The antibody Fv in this study covers a compact patch of a DUF2188 domain-containing protein: a loop rich in charged and aromatic side chains, together with parts of the neighboring strands. Every structure and every change in binding described here comes from computation, with no experiment behind it.

Target: MSIRSLAKNLPADPDKAGWVLGWGVLRDRYPWHFVDVFADQTTARAEAQRRGAGYVVEFGSHRLGSDEFVCGVTPPEG

Starting Fv: VH: QVQLQESGAEVMKPGASVKISCKATGYLSQKDSFEWVKQRPGHGLEWIGEISYRSGRTYYNEKFKGKATFTADTSSNTAYMQLSSLTSEDSAVYYCARYSDDDIYWGQGTTLTVSS VL: DIELTQSPATLSVTPGDSVSLSCRASQSVGSNLHWYQQKSHESPRLLIKYASTLDSGIPSRFSGSGSGTDFTLSINSVETEDFGMYFCQQVGGEPKTFGGGTKLEIK

Co-folded model of the target and the binder:
Amino acid sequence: MSIRSLAKNLPADPDKAGWVLGWGVLRDRYPWHFVDVFADQTTARAEAQRRGAGYVVEFGSHRLGSDEFVCGVTPPEG
Amino acid sequence: QVQLQESGAEVMKPGASVKISCKATGYLSQKDSFEWVKQRPGHGLEWIGEISYRSGRTYYNEKFKGKATFTADTSSNTAYMQLSSLTSEDSAVYYCARYSDDDIYWGQGTTLTVSS
Amino acid sequence: DIELTQSPATLSVTPGDSVSLSCRASQSVGSNLHWYQQKSHESPRLLIKYASTLDSGIPSRFSGSGSGTDFTLSINSVETEDFGMYFCQQVGGEPKTFGGGTKLEIK
Repeated sequence: MSIRSLAKNLPADPDKAGWVLGWGVLRDRYPWHFVDVFADQTTARAEAQRRGAGYVVEFGSHRLGSDEFVCGVTPPEG
Repeated sequence: QVQLQESGAEVMKPGASVKISCKATGYLSQKDSFEWVKQRPGHGLEWIGEISYRSGRTYYNEKFKGKATFTADTSSNTAYMQLSSLTSEDSAVYYCARYSDDDIYWGQGTTLTVSS
Repeated sequence: DIELTQSPATLSVTPGDSVSLSCRASQSVGSNLHWYQQKSHESPRLLIKYASTLDSGIPSRFSGSGSGTDFTLSINSVETEDFGMYFCQQVGGEPKTFGGGTKLEIK
């Protein structure tokens, strides 16, 4: 079950109108599945661990109102 | 018409390595994986593993760890599988397949013959 | 590994007959099961995805049903182009696995 988070409270992606930045939890293999995006990495890691095999945490950009998530964005704190 | 194109048939000697390519046409996203399947007469279809296209994450069937290695080149929409230390047991048809949300497409297959 | 047992191994029919092909998983895969047709010297062709969803361009005489461990591919009124091999594949567990196949042949 995919549950939308309070993603609208995350920082806007400066490069993509309508997108927000955060820690995404997803199944990064077929069958693909975007779970949710979180403000902090620890919460995201706990969710990925709860979901089990194939679920990962990536910092990235999420299009509000969708299941779209683009990995490969550098997090604000290195 | 053709969505996946694999490299051509190979004849190899035992102990060699071979690299099979699988080129996709069209847009690929992080939801795409390239999956590799081995088919021999009498052994059916065996899933070798997959590579997540954009992230490069790989997942291998334990039976093929050490035998198969996956890579991808996102600039050319091409996935690769290298098979190492070839033996006669590696003689087979090898398929790549593109698995995504809504679509599954298969390449035409690459026949590998390992002969001394 | 999740084993997929397909039965029967061979099914001999006359065009116009209706048939059902079975795929049984050793443990639940939910609805994470696909059906493929493979003709001689060709790559697999997707027929049914996620147990019951007909792939685009596949004739409506094909249908899929089941969930969990027991799955069925049905062909209503077999046509001559339907003869060949049929495989199920589970994508719910690791590693992904295929059934041994059912050969559909002319009687």

Binder residues are marked HC (heavy chain) or LC (light chain) and numbered sequentially along each chain, not by an antibody scheme. Unmarked residues belong to the target. Each candidate is made from and compared with the template, the best design so far.

## Candidate 1: CDR-L3

Problem: What do the substitutions LC V91→L and LC K96→Y do?

Solution: Computed binding goes up, and this becomes the template. LC K96 sat near the like-charged R29. The tyrosine keeps its hydrogen bond to the Y30 backbone and adds bonds to R27 and R29, so relief of repulsion probably helps. LC L91 still packs against Y30, though it loses P31.

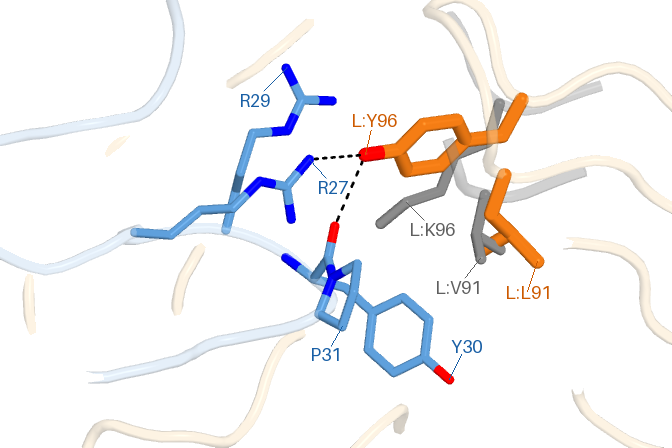
LC K96→Y and LC V91→L beside R27, R29, Y30 and P31, with old side chains gray, new ones orange and target residues blue. Only one of the repeated predictions is pictured each time, with dashes for its possible hydrogen bonds; the text follows the consensus of the predictions, so the two can differ.

## Candidate 2: CDR-H2 and CDR-L3

Problem: How does HC R54→T fare with LC Y96→F?

Solution: The pair underperforms in silico. HC R54 only grazed C71, and threonine makes no lasting contact. Phenylalanine lacks the hydroxyl of LC Y96 and loses its hydrogen bonds, the likelier cost.

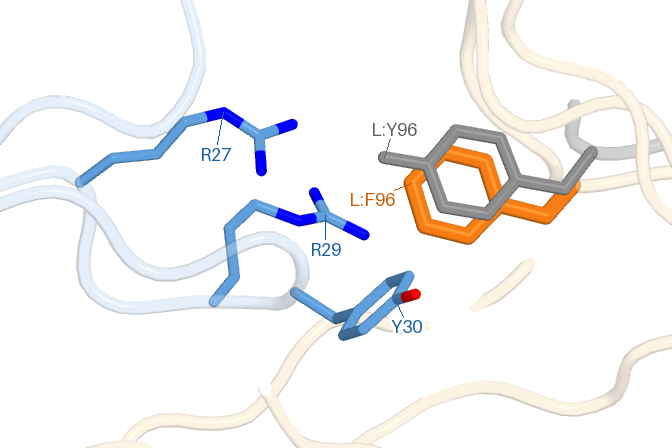
LC Y96→F near R27, R29 and Y30.

## Candidate 3: CDR-H1 and CDR-H3

Problem: What follows from HC K31→P and HC Y99→H?

Solution: Computed binding goes down sharply. HC K31 rested on W32 and HC Y99 on Y30, but the candidate cannot be placed reliably, so any explanation is tentative. Proline may distort its loop, and histidine offers a smaller ring.

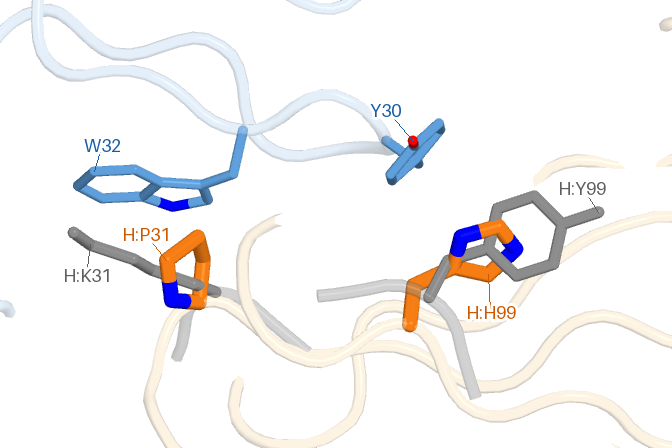
HC Y99→H and HC K31→P overlaid on the template's pose, with Y30 and W32.

## Candidate 4: CDR-H2 and CDR-L3

Problem: What about HC S52→Y with LC L91→G?

Solution: This is computed to be strongly unfavorable, and no trustworthy pose emerges. HC S52 hydrogen-bonded to the D28 backbone, where tyrosine may be too bulky. Glycine removes the LC side chain that lay against Y30.

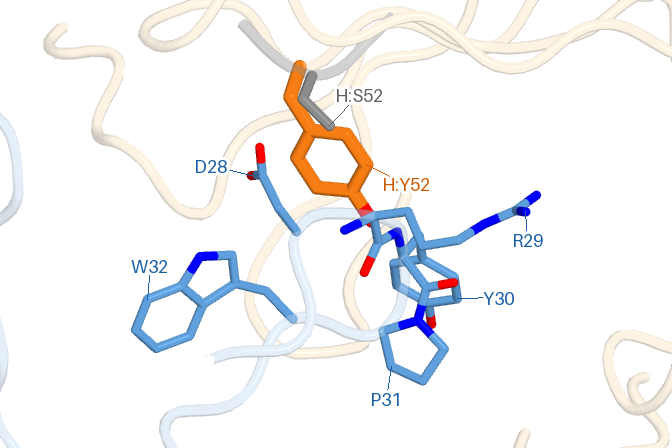
HC S52→Y overlaid on the template's pose, beside D28, R29, Y30, P31 and W32.

## Candidate 5: CDR-H3

Problem: What happens with HC S100→W and HC I104→V?

Solution: Computed binding goes down. Both original residues merely brushed Y30. Tryptophan does no more, and valine drifts out of contact. Small gains and losses elsewhere leave the result unexplained.

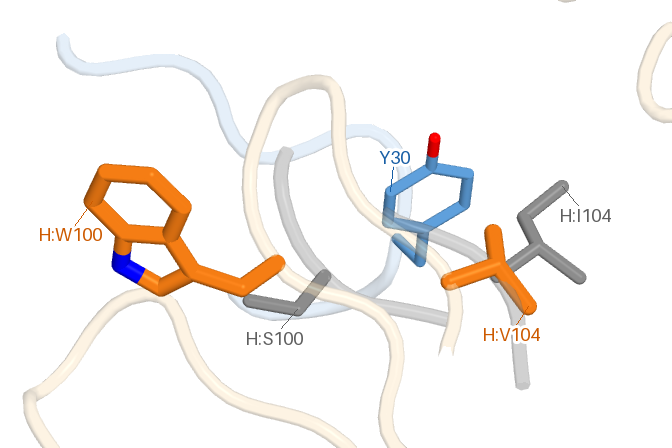
HC S100→W and HC I104→V near Y30.

## Candidate 6: CDR-H2 and CDR-L2

Problem: How do HC S52→E and LC Y50→R compare with the template?

Solution: They underperform in silico, and the pose changes. HC E52 trades the serine's bond to the D28 backbone for a salt bridge with R29. LC R50 loses the tyrosine's hydrogen bond to Y30, which may outweigh that new charge pair.

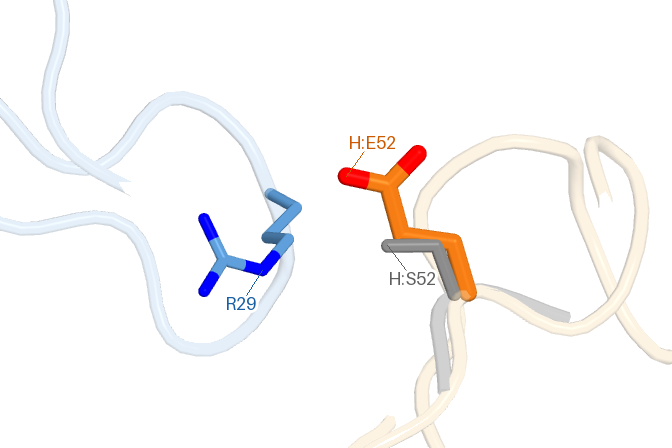
HC S52→E beside R29, with the old binder overlaid on the new pose.

## Candidate 7: CDR-H1 and CDR-H3

Problem: What comes of HC S33→T and HC D101→E?

Solution: The pair is computed to be favorable and becomes the template. HC S33 scarcely reached Y30, whereas threonine, with its extra methyl, packs against R29 and Y30. That seems the likelier source of the gain, since HC E101 loses even the aspartate's faint contact with Y30.

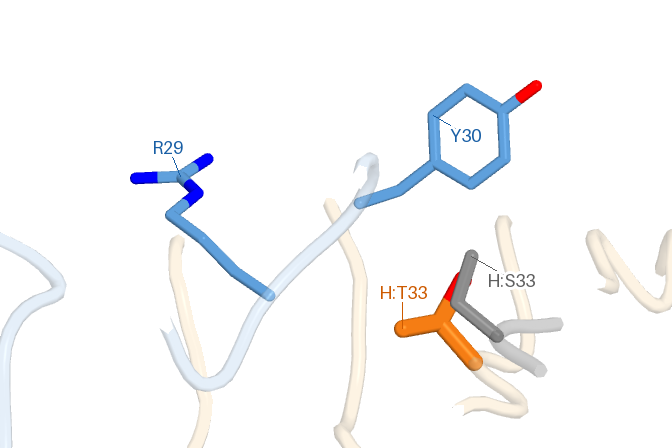
HC S33→T beside R29 and Y30.

## Candidate 8: CDR-H1 and CDR-L3

Problem: What if HC T33→S and LC Y96→K restore two starting residues?

Solution: Computed binding goes down. The serine gives up the threonine's packing, while the lysine replaces hydrogen bonds with a positive charge near R29. LC H34 also loses its bond to Y30. Either reversal could contribute.

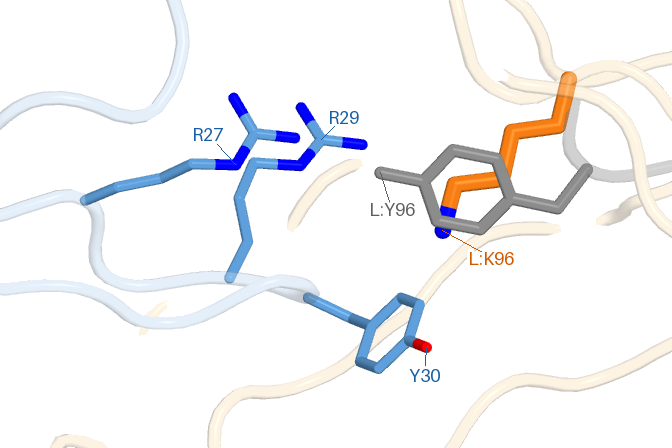
LC Y96→K near R27, R29 and Y30.

## Candidate 9: CDR-H1 and CDR-L3

Problem: How does the interface take HC Q30→N and LC Y96→S?

Solution: The combination is computed to be unfavorable. HC Q30 packed against W32, V70 and C71 and hydrogen-bonded to the F69 and C71 backbones. The shorter asparagine holds W32 and F69 but loses V70 and C71. LC S96 loses steady contact, suggesting that a hydroxyl there needs the ring's reach.

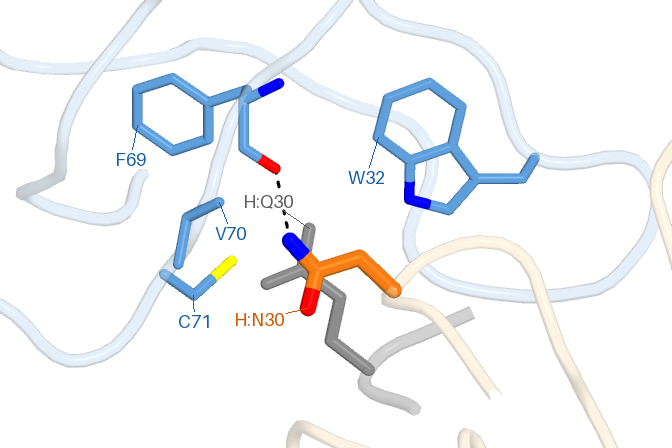
HC Q30→N beside W32, F69, V70 and C71.

## Candidate 10: CDR-H1 and CDR-H2

Problem: What is the effect of HC T33→Y with HC S52→A?

Solution: This candidate outperforms the template in silico and replaces it. HC Y33 extends the threonine's packing to D28 and W32, and hydrogen-bonds to D28 and the R29 backbone. These gains apparently outweigh losing both the HC S52 bond to D28 and the HC E50 salt bridge with R29. Alanine may also leave room for the ring.

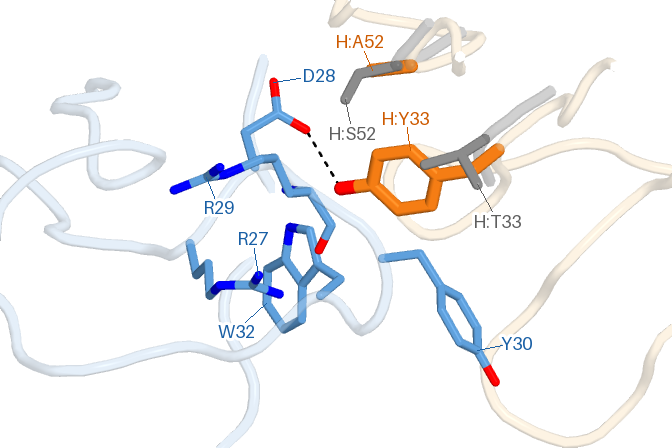
HC T33→Y and HC S52→A beside R27, D28, R29, Y30 and W32.

## Candidate 11: CDR-H1 and CDR-H3

Problem: Where do HC Y33→R and HC Y99→E lead?

Solution: Computed binding goes down steeply, and the model finds no dependable pose. Both tyrosines packed against Y30, and flexible, charged side chains are plausibly poor stand-ins for their rings.

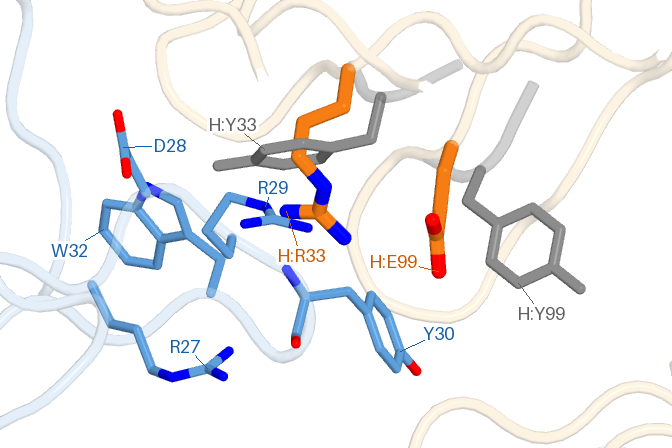
HC Y33→R and HC Y99→E with R27, D28, R29, Y30 and W32.

## Candidate 12: CDR-H1 and CDR-H2

Problem: And HC Y33→W together with HC E50→L?

Solution: They underperform badly in silico, leaving the pose uncertain. Tryptophan is larger than HC Y33 and lacks its hydroxyl, while leucine's side chain cannot hydrogen-bond to the Y30 backbone as HC E50 did. Either may be responsible.

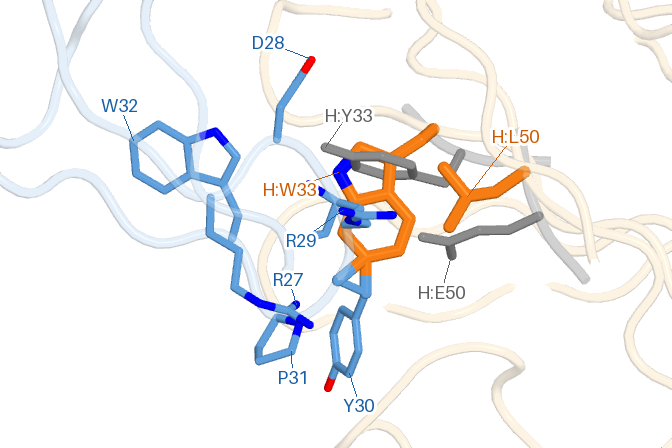
HC Y33→W and HC E50→L with R27, D28, R29, Y30, P31 and W32.

## Candidate 13: CDR-H1

Problem: What do HC Q30→F and HC K31→M change?

Solution: Computed binding goes down by a wide margin. Phenylalanine still packs against W32, V70 and C71, and methionine against W32. The bonds to the F69 and C71 backbones disappear, however, which suggests the glutamine's amide matters beyond the space it fills.

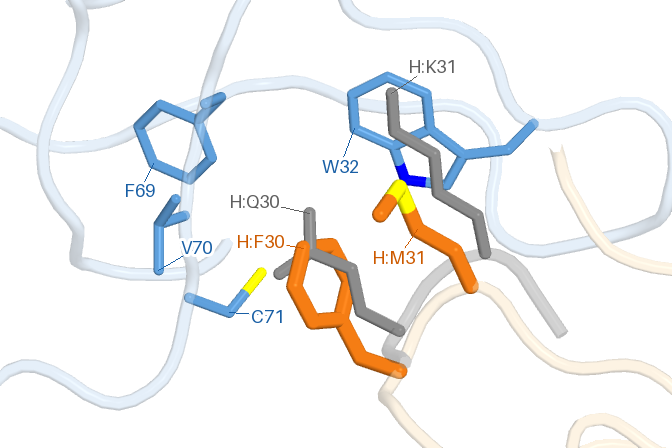
HC Q30→F and HC K31→M beside W32, F69, V70 and C71.

## Candidate 14: CDR-H1

Problem: How does the template respond to HC Q30→S and HC Y33→S?

Solution: The change is computed to be highly unfavorable. HC S30 keeps only the bond to the F69 backbone, and HC S33 just skims Y30. Both serines seem too short to replace the lost packing.

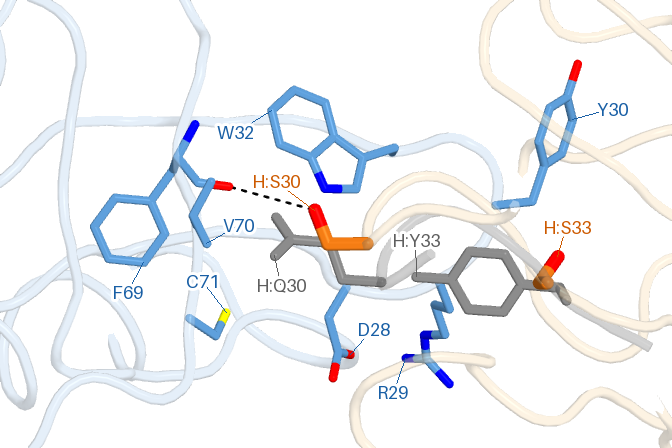
HC Q30→S and HC Y33→S with D28, R29, Y30, W32, F69, V70 and C71.

## Candidate 15: CDR-H2 and CDR-L2

Problem: What results from HC R57→V and LC Y50→L?

Solution: The candidate underperforms in silico. HC R57 formed salt bridges with D28 and E58 and lay against V56, while valine hardly reaches D28. LC L50 loses the hydrogen bond to Y30. Both polar losses probably count.

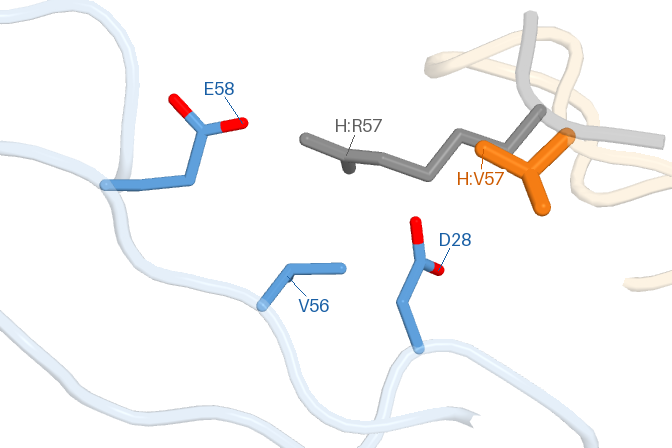
HC R57→V near D28, V56 and E58.

## Candidate 16: CDR-H1 and CDR-H3

Problem: How do HC Y33→G and HC S100→V perform?

Solution: Computed binding goes down markedly. Neither new residue holds a contact, and HC Q30 loses its bonds to the target backbone. HC S100 was marginal to begin with, so the missing tyrosine is the main suspect.

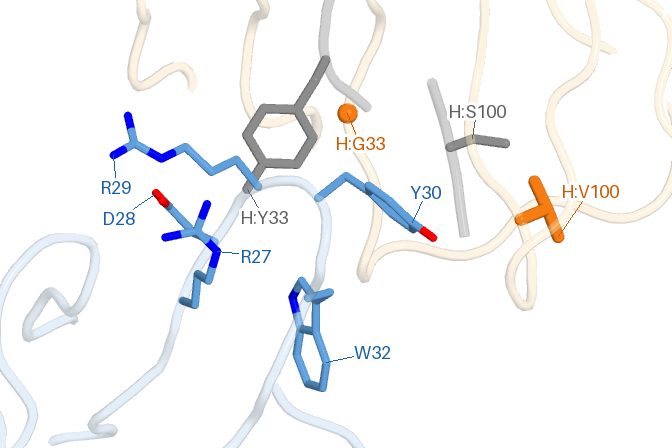
HC Y33→G and HC S100→V with R27, D28, R29, Y30 and W32.

## Candidate 17: CDR-H1 and CDR-H3

Problem: What does HC Q30→H do alongside HC Y99→P?

Solution: The pair is computed to be very unfavorable. Histidine retains only the packing on C71. Proline still meets Y30, but LC Y50 loses its bond to that residue, so both parts of the interface may suffer.

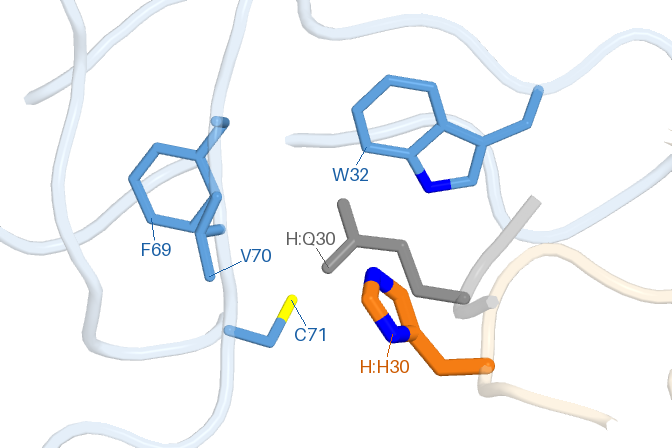
HC Q30→H near W32, F69, V70 and C71.

## Candidate 18: CDR-H1

Problem: What is the outcome of HC Q30→N with HC Y33→S?

Solution: It underperforms heavily in silico. HC N30 keeps only the F69 backbone bond, and HC S33 loses nearly all the tyrosine's contacts. The HC E50 salt bridge with R29 returns but evidently cannot compensate.

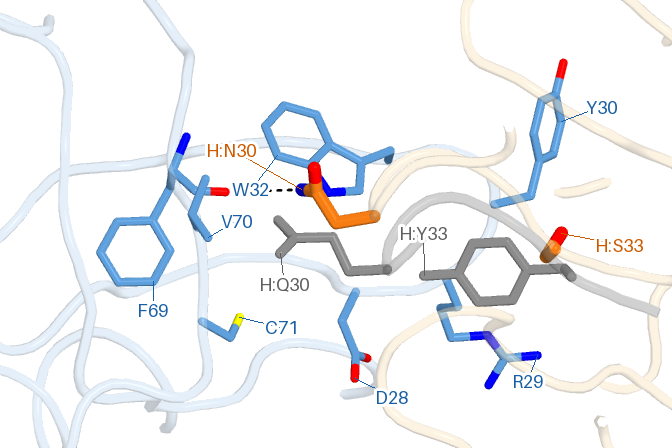
HC Q30→N and HC Y33→S with D28, R29, Y30, W32, F69, V70 and C71.

## What the target wants

The best design is candidate 10, which carries HC S33→Y, HC S52→A, HC D101→E, LC V91→L and LC K96→Y. Its interface is modelled with confidence, and its computed binding is far above that of the start.

Final Fv: VH: QVQLQESGAEVMKPGASVKISCKATGYLSQKDYFEWVKQRPGHGLEWIGEIAYRSGRTYYNEKFKGKATFTADTSSNTAYMQLSSLTSEDSAVYYCARYSEDDIYWGQGTTLTVSS VL: DIELTQSPATLSVTPGDSVSLSCRASQSVGSNLHWYQQKSHESPRLLIKYASTLDSGIPSRFSGSGSGTDFTLSINSVETEDFGMYFCQQLGGEPYTFGGGTKLEIK

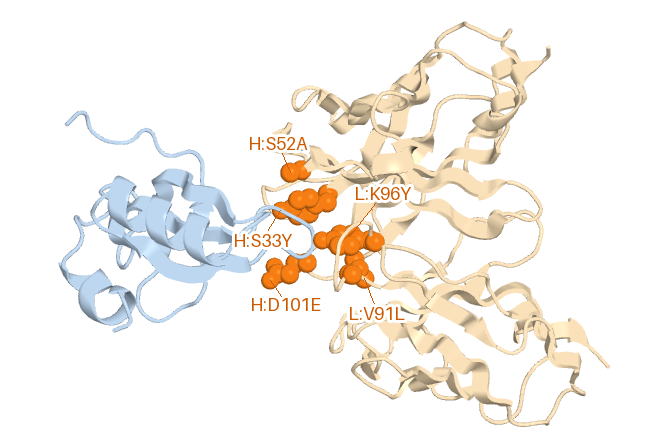
The final complex, with the target pale blue, the binder pale orange and side chains that differ from the start as orange spheres.

Because substitutions came in pairs, single-position lessons are inferences. The predictions favor surrounding the target loop from D28 to W32 with side chains that both pack and hydrogen-bond. Tyrosine suits HC 33, with a small neighbor at HC 52, and also LC 96, where it reaches R27 and the Y30 backbone. Y30 is the hub, packed by HC Y99 and LC L91 and hydrogen-bonded by LC H34, LC Y50 and, through its backbone, HC E50.

Around that core, the models favor glutamine at HC 30 for the backbone of F69 and C71, HC K31 against W32, and complementary charges: HC R57 for D28 and E58, and LC E94 for R29. They disfavor a positive charge at LC 96, shrinking HC 30 or HC 33, and giving up hydrogen bonds for purely hydrophobic bulk or for an extra salt bridge with R29.